A binder for hypoxia-inducible factor-proline dioxygenase faces a mixed chemical problem at this site. The target's β-strands offer backbone hydrogen bonds and hydrophobic side chains, but charged residues lie close by, so the binder has to cover the oily surface without stranding a charge away from water. The structures and binding effects described here are computed predictions, not measurements.

Target sequence: MVACYPGNGTGYVRHVDNPNGDGRCVTCIYYLNQDWDAKVSGGILRIFPEGKAQFADIEPKFDRLLFFWSDRRNPHEVQPAYSTRYAITVWYFDADERARAKNLRSRRTSSPLTVRAAESSDSFRTA

Starting binder, a 79-residue miniprotein: LPELSDEELREIAEEVVEEQEEADPGTTIYEQEVEKEGDRTILRIDFPISGRRIEIALASDRSAIRLIEKILEAQIARR

Predicted starting complex, target first:
Amino acid sequence: MVACYPGNGTGYVRHVDNPNGDGRCVTCIYYLNQDWDAKVSGGILRIFPEGKAQFADIEPKFDRLLFFWSDRRNPHEVQPAYSTRYAITVWYFDADERARAKNLRSRRTSSPLTVRAAESSDSFRTA
Amino acid sequence: LPELSDEELREIAEEVVEEQEEADPGTTIYEQEVEKEGDRTILRIDFPISGRRIEIALASDRSAIRLIEKILEAQIARR
């Protein structure tokens, strides 16, 4: 999913991508913003790893590929951005968890753990 | 530099995941860069909490992409 985020001073509040077992296990972000200077344009991704006092700040620079666990291990936010910010977001799914998440509507149980190829969400998301 | 086999790349990927667990335990936060240095492709992996860096010299950009895929597979298998 390619996303374009307007640089109008908005950010994204601290959140977890998959807090409730929807099947997403890894968040992958590829940044497309040439010559990004966060001191001028903001838009830093701040990640607060579970159980740590420290946080990681990641600038959305061109050609940067980022991976992090999608679950409650990595709450994160996007600080206000003042330039248009482009990113591709891809999620990798755990097949067993994904099958369980779908089964909540169908009442079906699936057994084997399987690692699946990456999927992208239809919904627009930041991370 | 000779191209590495899938088995060799998988072994390297498992070593990277082990180092990630030691450097930034309980977290899979890292970023990857691919650069050319002469005839070689350098895959750089940064662990932003600890500040540790791994650099791996590979024969080609294709080998770097293959290694990134193996690292991701190894991480997901361990979650």

The binder's first strand pairs with the target, the backbones of binder Y30 and Q32 hydrogen-bonding to target F67 and L65. Its second helix and several loops supply further contacts. Each mutant is built on the running best, initially this starting design, and compared with it.

In the event of E31V, in the first strand, predicted affinity for the target increases greatly. The glutamate forms a salt bridge with target R64, whereas valine rests against both R64 and target I58. Valine is β-branched and suits a strand, which, with the added hydrophobic contact, may outweigh the lost charge pair. Binder E33 also moves against R64. This mutant becomes the running best.

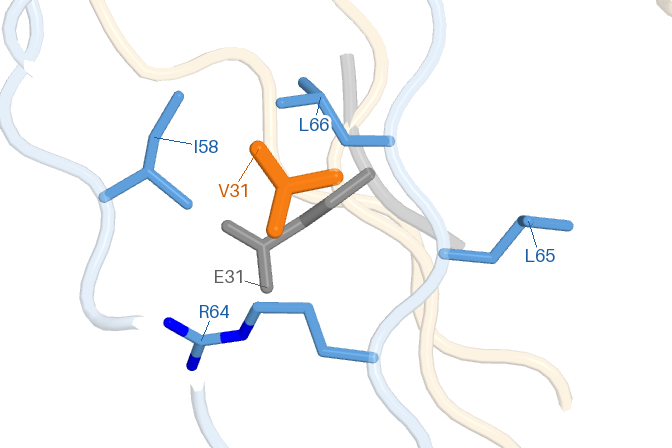
E31V is shown with target I58, R64, L65 and L66, with the old side chain in gray, the new in orange and target residues in blue. In every panel, a dashed line is a polar contact in that particular model; some don't hold up in repeat predictions, and the text doesn't count them.

As a result of P25M in a loop and D61R in the second helix, affinity is expected to rise. Methionine lies against target K52, replacing a hydrogen bond from the proline backbone. At binder position 61, aspartate has no steady partner, while arginine forms a salt bridge with target D63 and a hydrogen bond to target Y30. This comparison cannot divide the credit, and both mutations are carried forward.

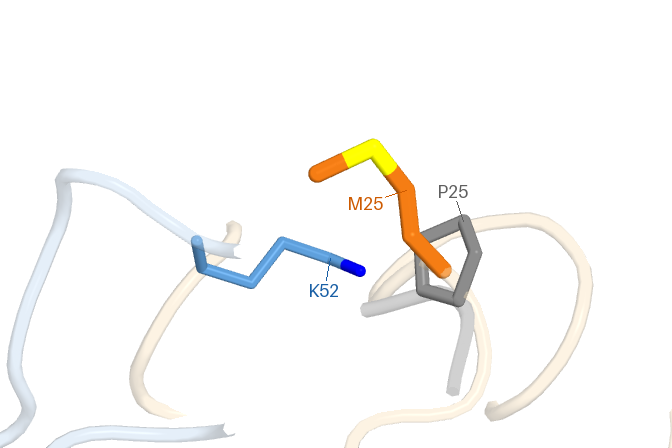
P25M is shown beside target K52.

With L72Y in the second helix, the binder is predicted to hold the target far more loosely. Tyrosine meets the same target residues as leucine, V26, F67 and Y92, but binder Q32 and I68 lose packing against the target strand. The larger ring probably props the surfaces apart.

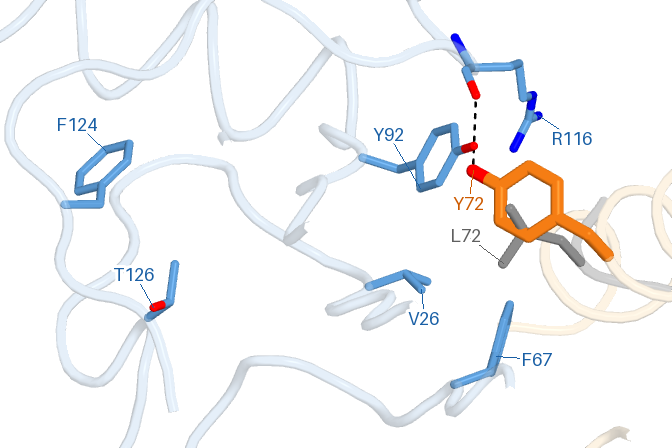
L72Y is shown among target V26, F67 and Y92.

In the next mutant, E33I and L72F together render the binder much less sticky in the model. Beforehand, E33 in the binder's first strand pairs with target R64, and L72 sits among hydrophobic groups. The mutant cannot be placed reliably on the target, so no new contacts are available to explain the loss.

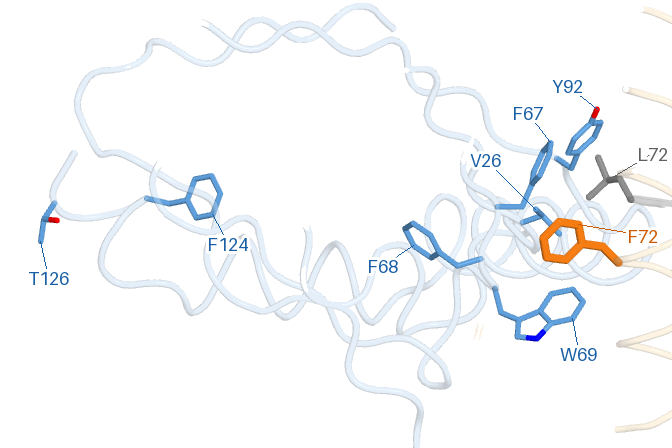
L72F, from the double mutant, is shown with target V26, F67, W69 and Y92.

For predicted binding, L72F alone is detrimental. Phenylalanine still touches target V26, F67 and Y92, yet binder Q32 and I68 lose their packing with target L65, and binder I76 leaves target C25. Both aromatic replacements disturb their neighbors, suggesting a space sized for leucine, which stays.

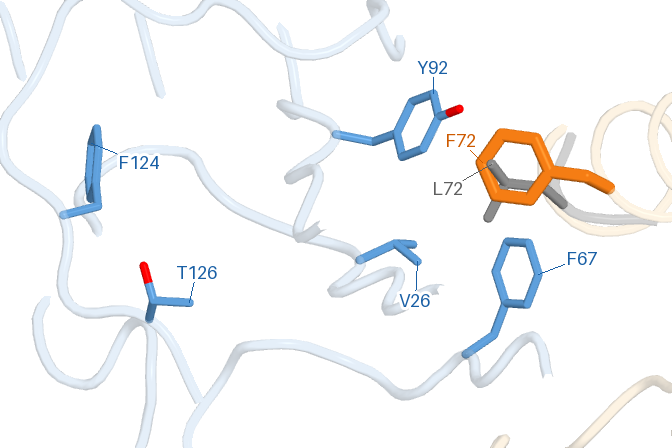
L72F alone is shown with target V26, F67 and Y92.

In the event of R79N, at the binder's C-terminus, computed affinity stays about the same. Asparagine gives up a salt bridge with target D94, remains against target W69 and hydrogen-bonds to target R73. One polar interaction seems to replace another, and the running best is unchanged.

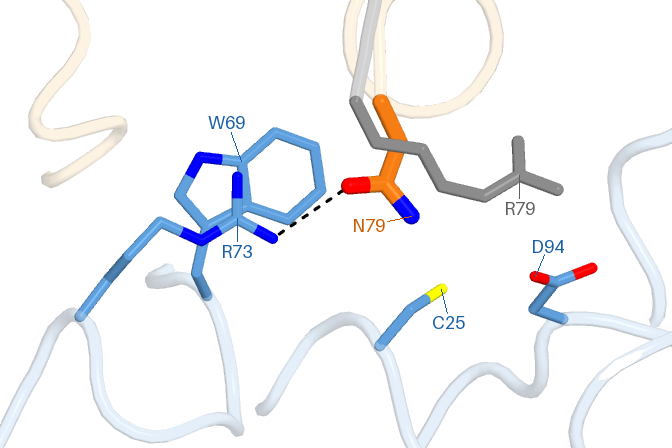
R79N is shown near target W69, R73 and D94.

As a result of I49F, in a binder loop, much of the predicted affinity is lost. Isoleucine nestles against target P49, Q54, F55 and A56, and phenylalanine keeps all but Q54. That difference hardly explains so large a drop, though a broad, rigid ring may fit this surface poorly.

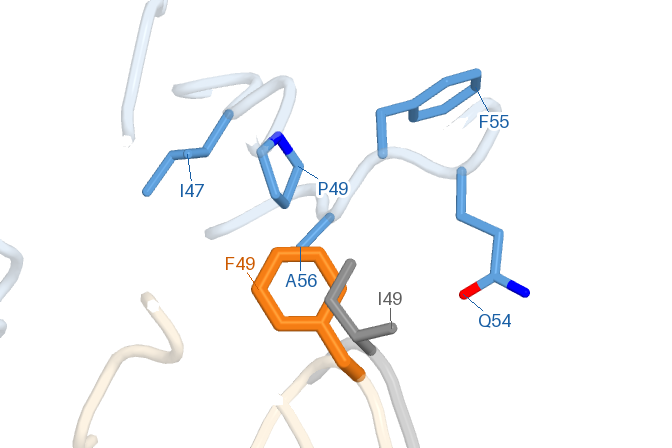
I49F is shown against target P49, Q54, F55 and A56.

With T28R, in the loop before the first strand, the modelled binder grips more loosely. Threonine both touches and hydrogen-bonds to target W69, while arginine only touches it. Neighboring binder residues gain contacts, but binder Q75 loses W69 and Q32 loses packing with target L65, perhaps because the long side chain is awkward to accommodate.

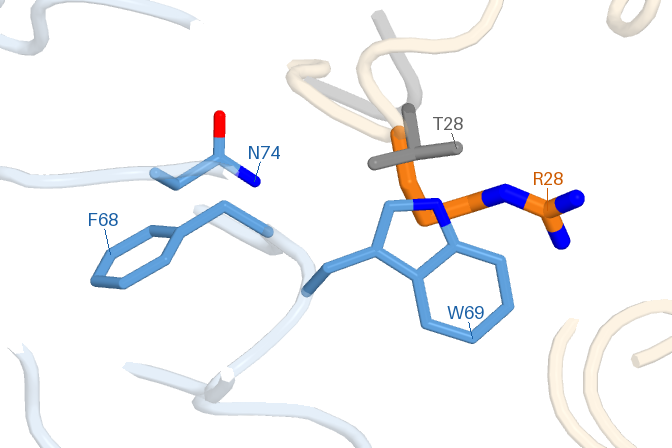
T28R is shown with target F68, W69 and N74.

At the same position, T28G renders the binder stickier in the prediction. Glycine only grazes the target, but the backbones of binder G26 and T27 now hydrogen-bond to target W69 and N74, respectively. Threonine's own hydrogen bond thus appears dispensable, and removing the side chain may let the loop settle closer. T28G joins the running best.

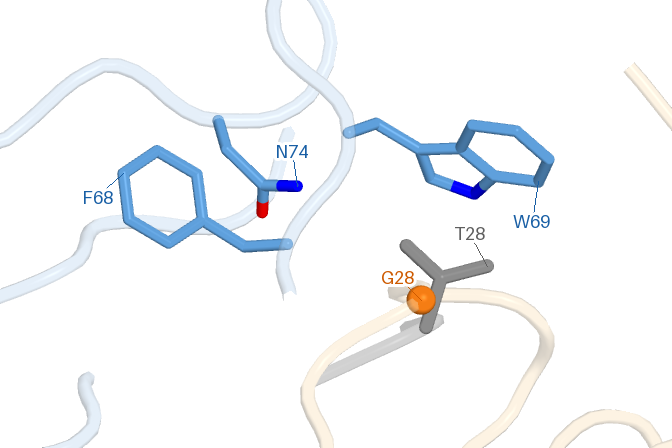
T28G is shown with target F68, W69 and N74.

For computed binding, Q32E in the first strand is roughly neutral. The backbone hydrogen bond to target L65 survives, although the side chain no longer lies against target L65 and F67. The backbone probably matters most here, and glutamine is retained.

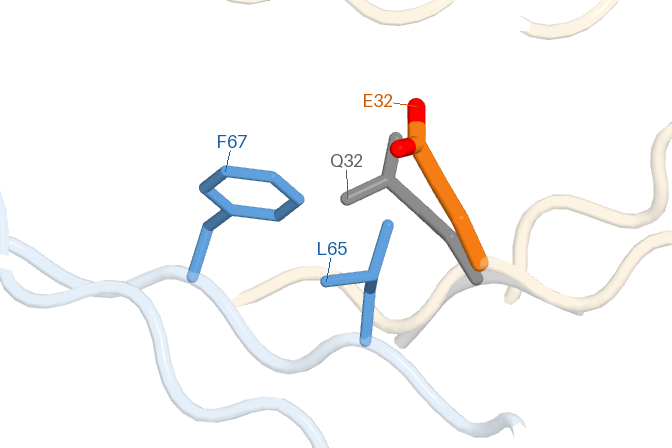
Q32E is shown beside target L65 and F67.

In the event of I29Y, just before that strand, affinity is expected to fall sharply. Isoleucine rests on target I47, whereas tyrosine turns to target F67 and the binder shifts. The backbone bond to F67 passes from binder Y30 to Y29, and binder V31 now pairs with target L65 and leaves target I58. The strand seems to slip into a poorer register.

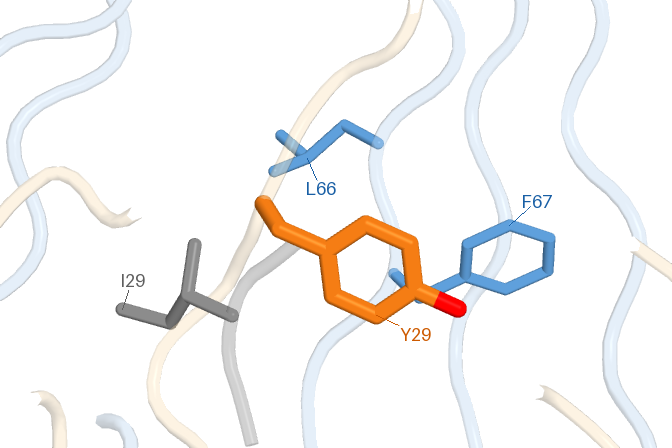
I29Y is shown with target L66 and F67, with the old binder laid onto the new pose.

As a result of I49H, predicted affinity is neither appreciably gained nor lost. Histidine trades contact with target F55 for target K52 and hydrogen-bonds to the backbone of target Q54. Its smaller, polar ring may find compensation that phenylalanine cannot. The running best keeps isoleucine.

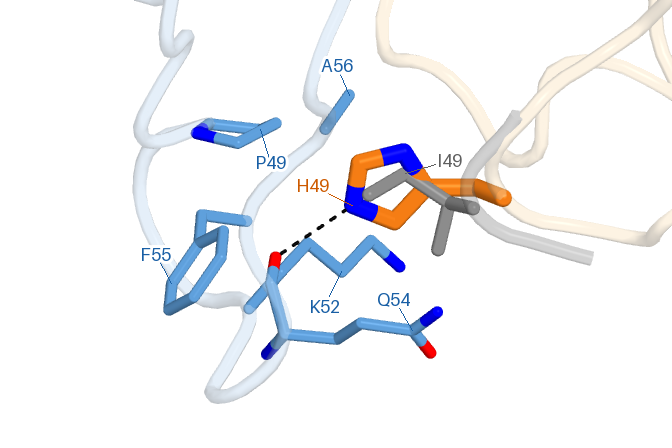
I49H is shown among target P49, K52, Q54, F55 and A56.

With M25P, which restores the starting residue, the binder is predicted to hold on more tightly. Methionine's contact with target K52 gives way to a backbone hydrogen bond. Binder T27 now touches K52 and pairs with the backbone of target W69, while binder G26 loses its bond to W69. Proline may steady a useful loop shape, and it is carried forward. This also suggests that D61R drives the earlier joint gain, although that mutant lacks G28.

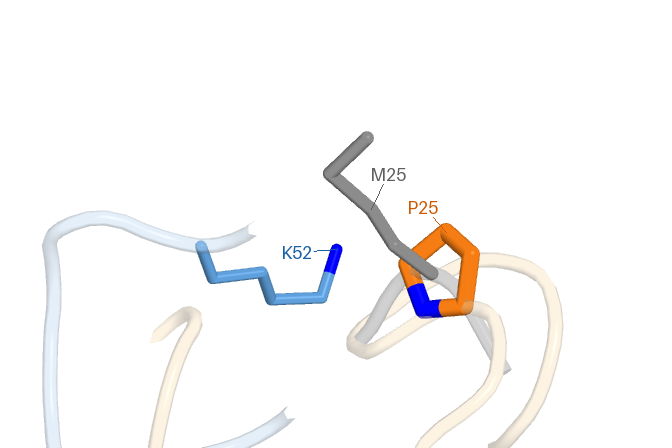
M25P is shown beside target K52.

In the first strand, Y30I leaves the modelled binder about as sticky as before. Isoleucine, like tyrosine, lies against target F67 and pairs with its backbone, so an aromatic ring appears unnecessary. The mutation is not kept.

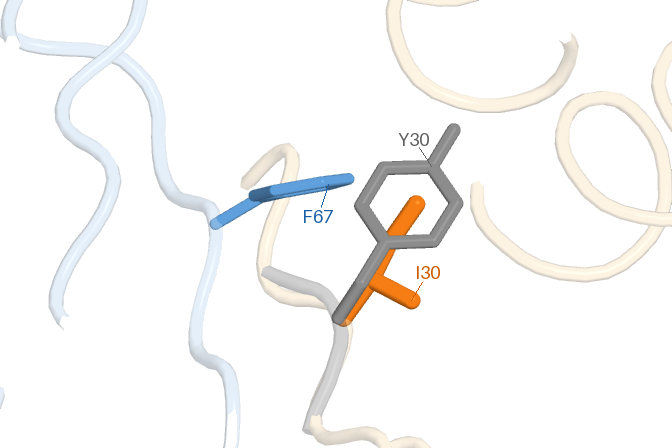
Y30I is shown beside target F67.

For expected binding, E33D is essentially neutral. The shorter acid loses packing against target R64 but preserves the salt bridge, which may be the more useful part of the interaction. Glutamate stays.

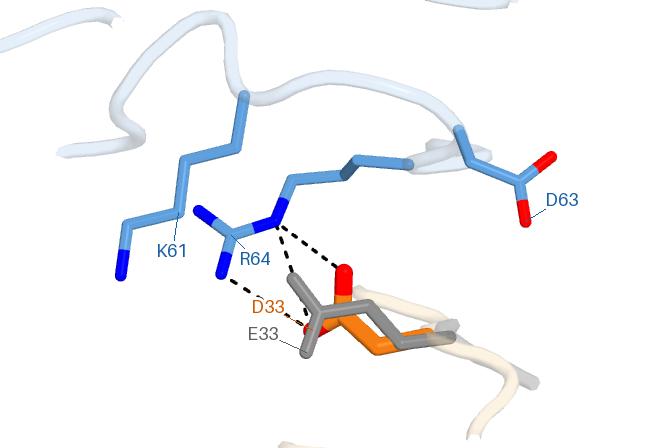
E33D is shown near target K61, D63 and R64.

In the event of Q32I, predicted affinity stays put. Isoleucine maintains the backbone bond to target L65 and the packing against L65 and F67, while binder V31 loses target I58. As with glutamate, the side chain seems secondary to strand pairing, and the mutation is set aside.

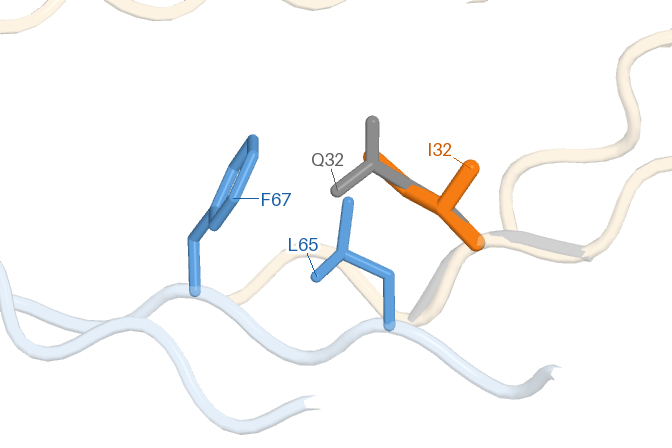
Q32I is shown beside target L65 and F67.

As a result of R79T, computed affinity is little changed. In the running best, arginine touches target W69 and D94 without a salt bridge. Threonine keeps both contacts, adds target C25 and hydrogen-bonds to D94. These additions bring no clear benefit, possibly because a chain end is mobile, and arginine remains.

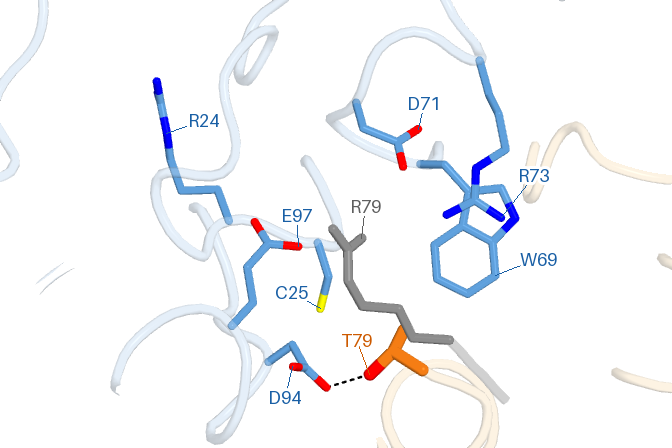
R79T is shown near target C25, W69 and D94.

The best design overall carries T28G, E31V and D61R, and is predicted to bind far better than the start, in a confidently modelled complex.

Its sequence is: LPELSDEELREIAEEVVEEQEEADPGTGIYVQEVEKEGDRTILRIDFPISGRRIEIALASRRSAIRLIEKILEAQIARR

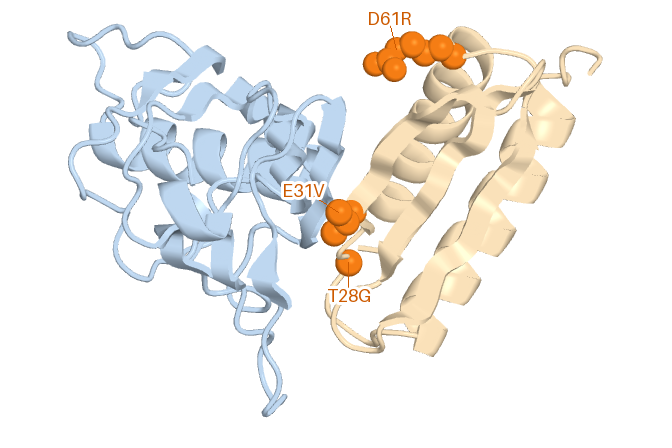
The whole final complex is shown with the target in pale blue, the binder in pale orange and the side chains that differ from the start as orange spheres.

The predictions favor a binder whose positions 30 and 32 pair, backbone to backbone, with target F67 and L65. Those two positions tolerate the side-chain changes tried, while isoleucine at 29 and valine at 31 suit the hydrophobic target residues I47 and I58. In the preceding binder loop, proline at 25 and glycine at 28 are preferred, apparently because they help the backbone reach target K52, W69 and N74. Complementary charges accompany this core, with an acid at binder 33 facing target R64 and an arginine at binder 61, probably helpful, facing target D63.

The models also favor leucine at binder 72, against target V26, F67 and Y92, and isoleucine or histidine at binder 49, while binder 79 accepts several polar residues. The changes to avoid add bulk where the fit seems close: tyrosine at binder 29, phenylalanine at 49, either of these at 72, and arginine at 28.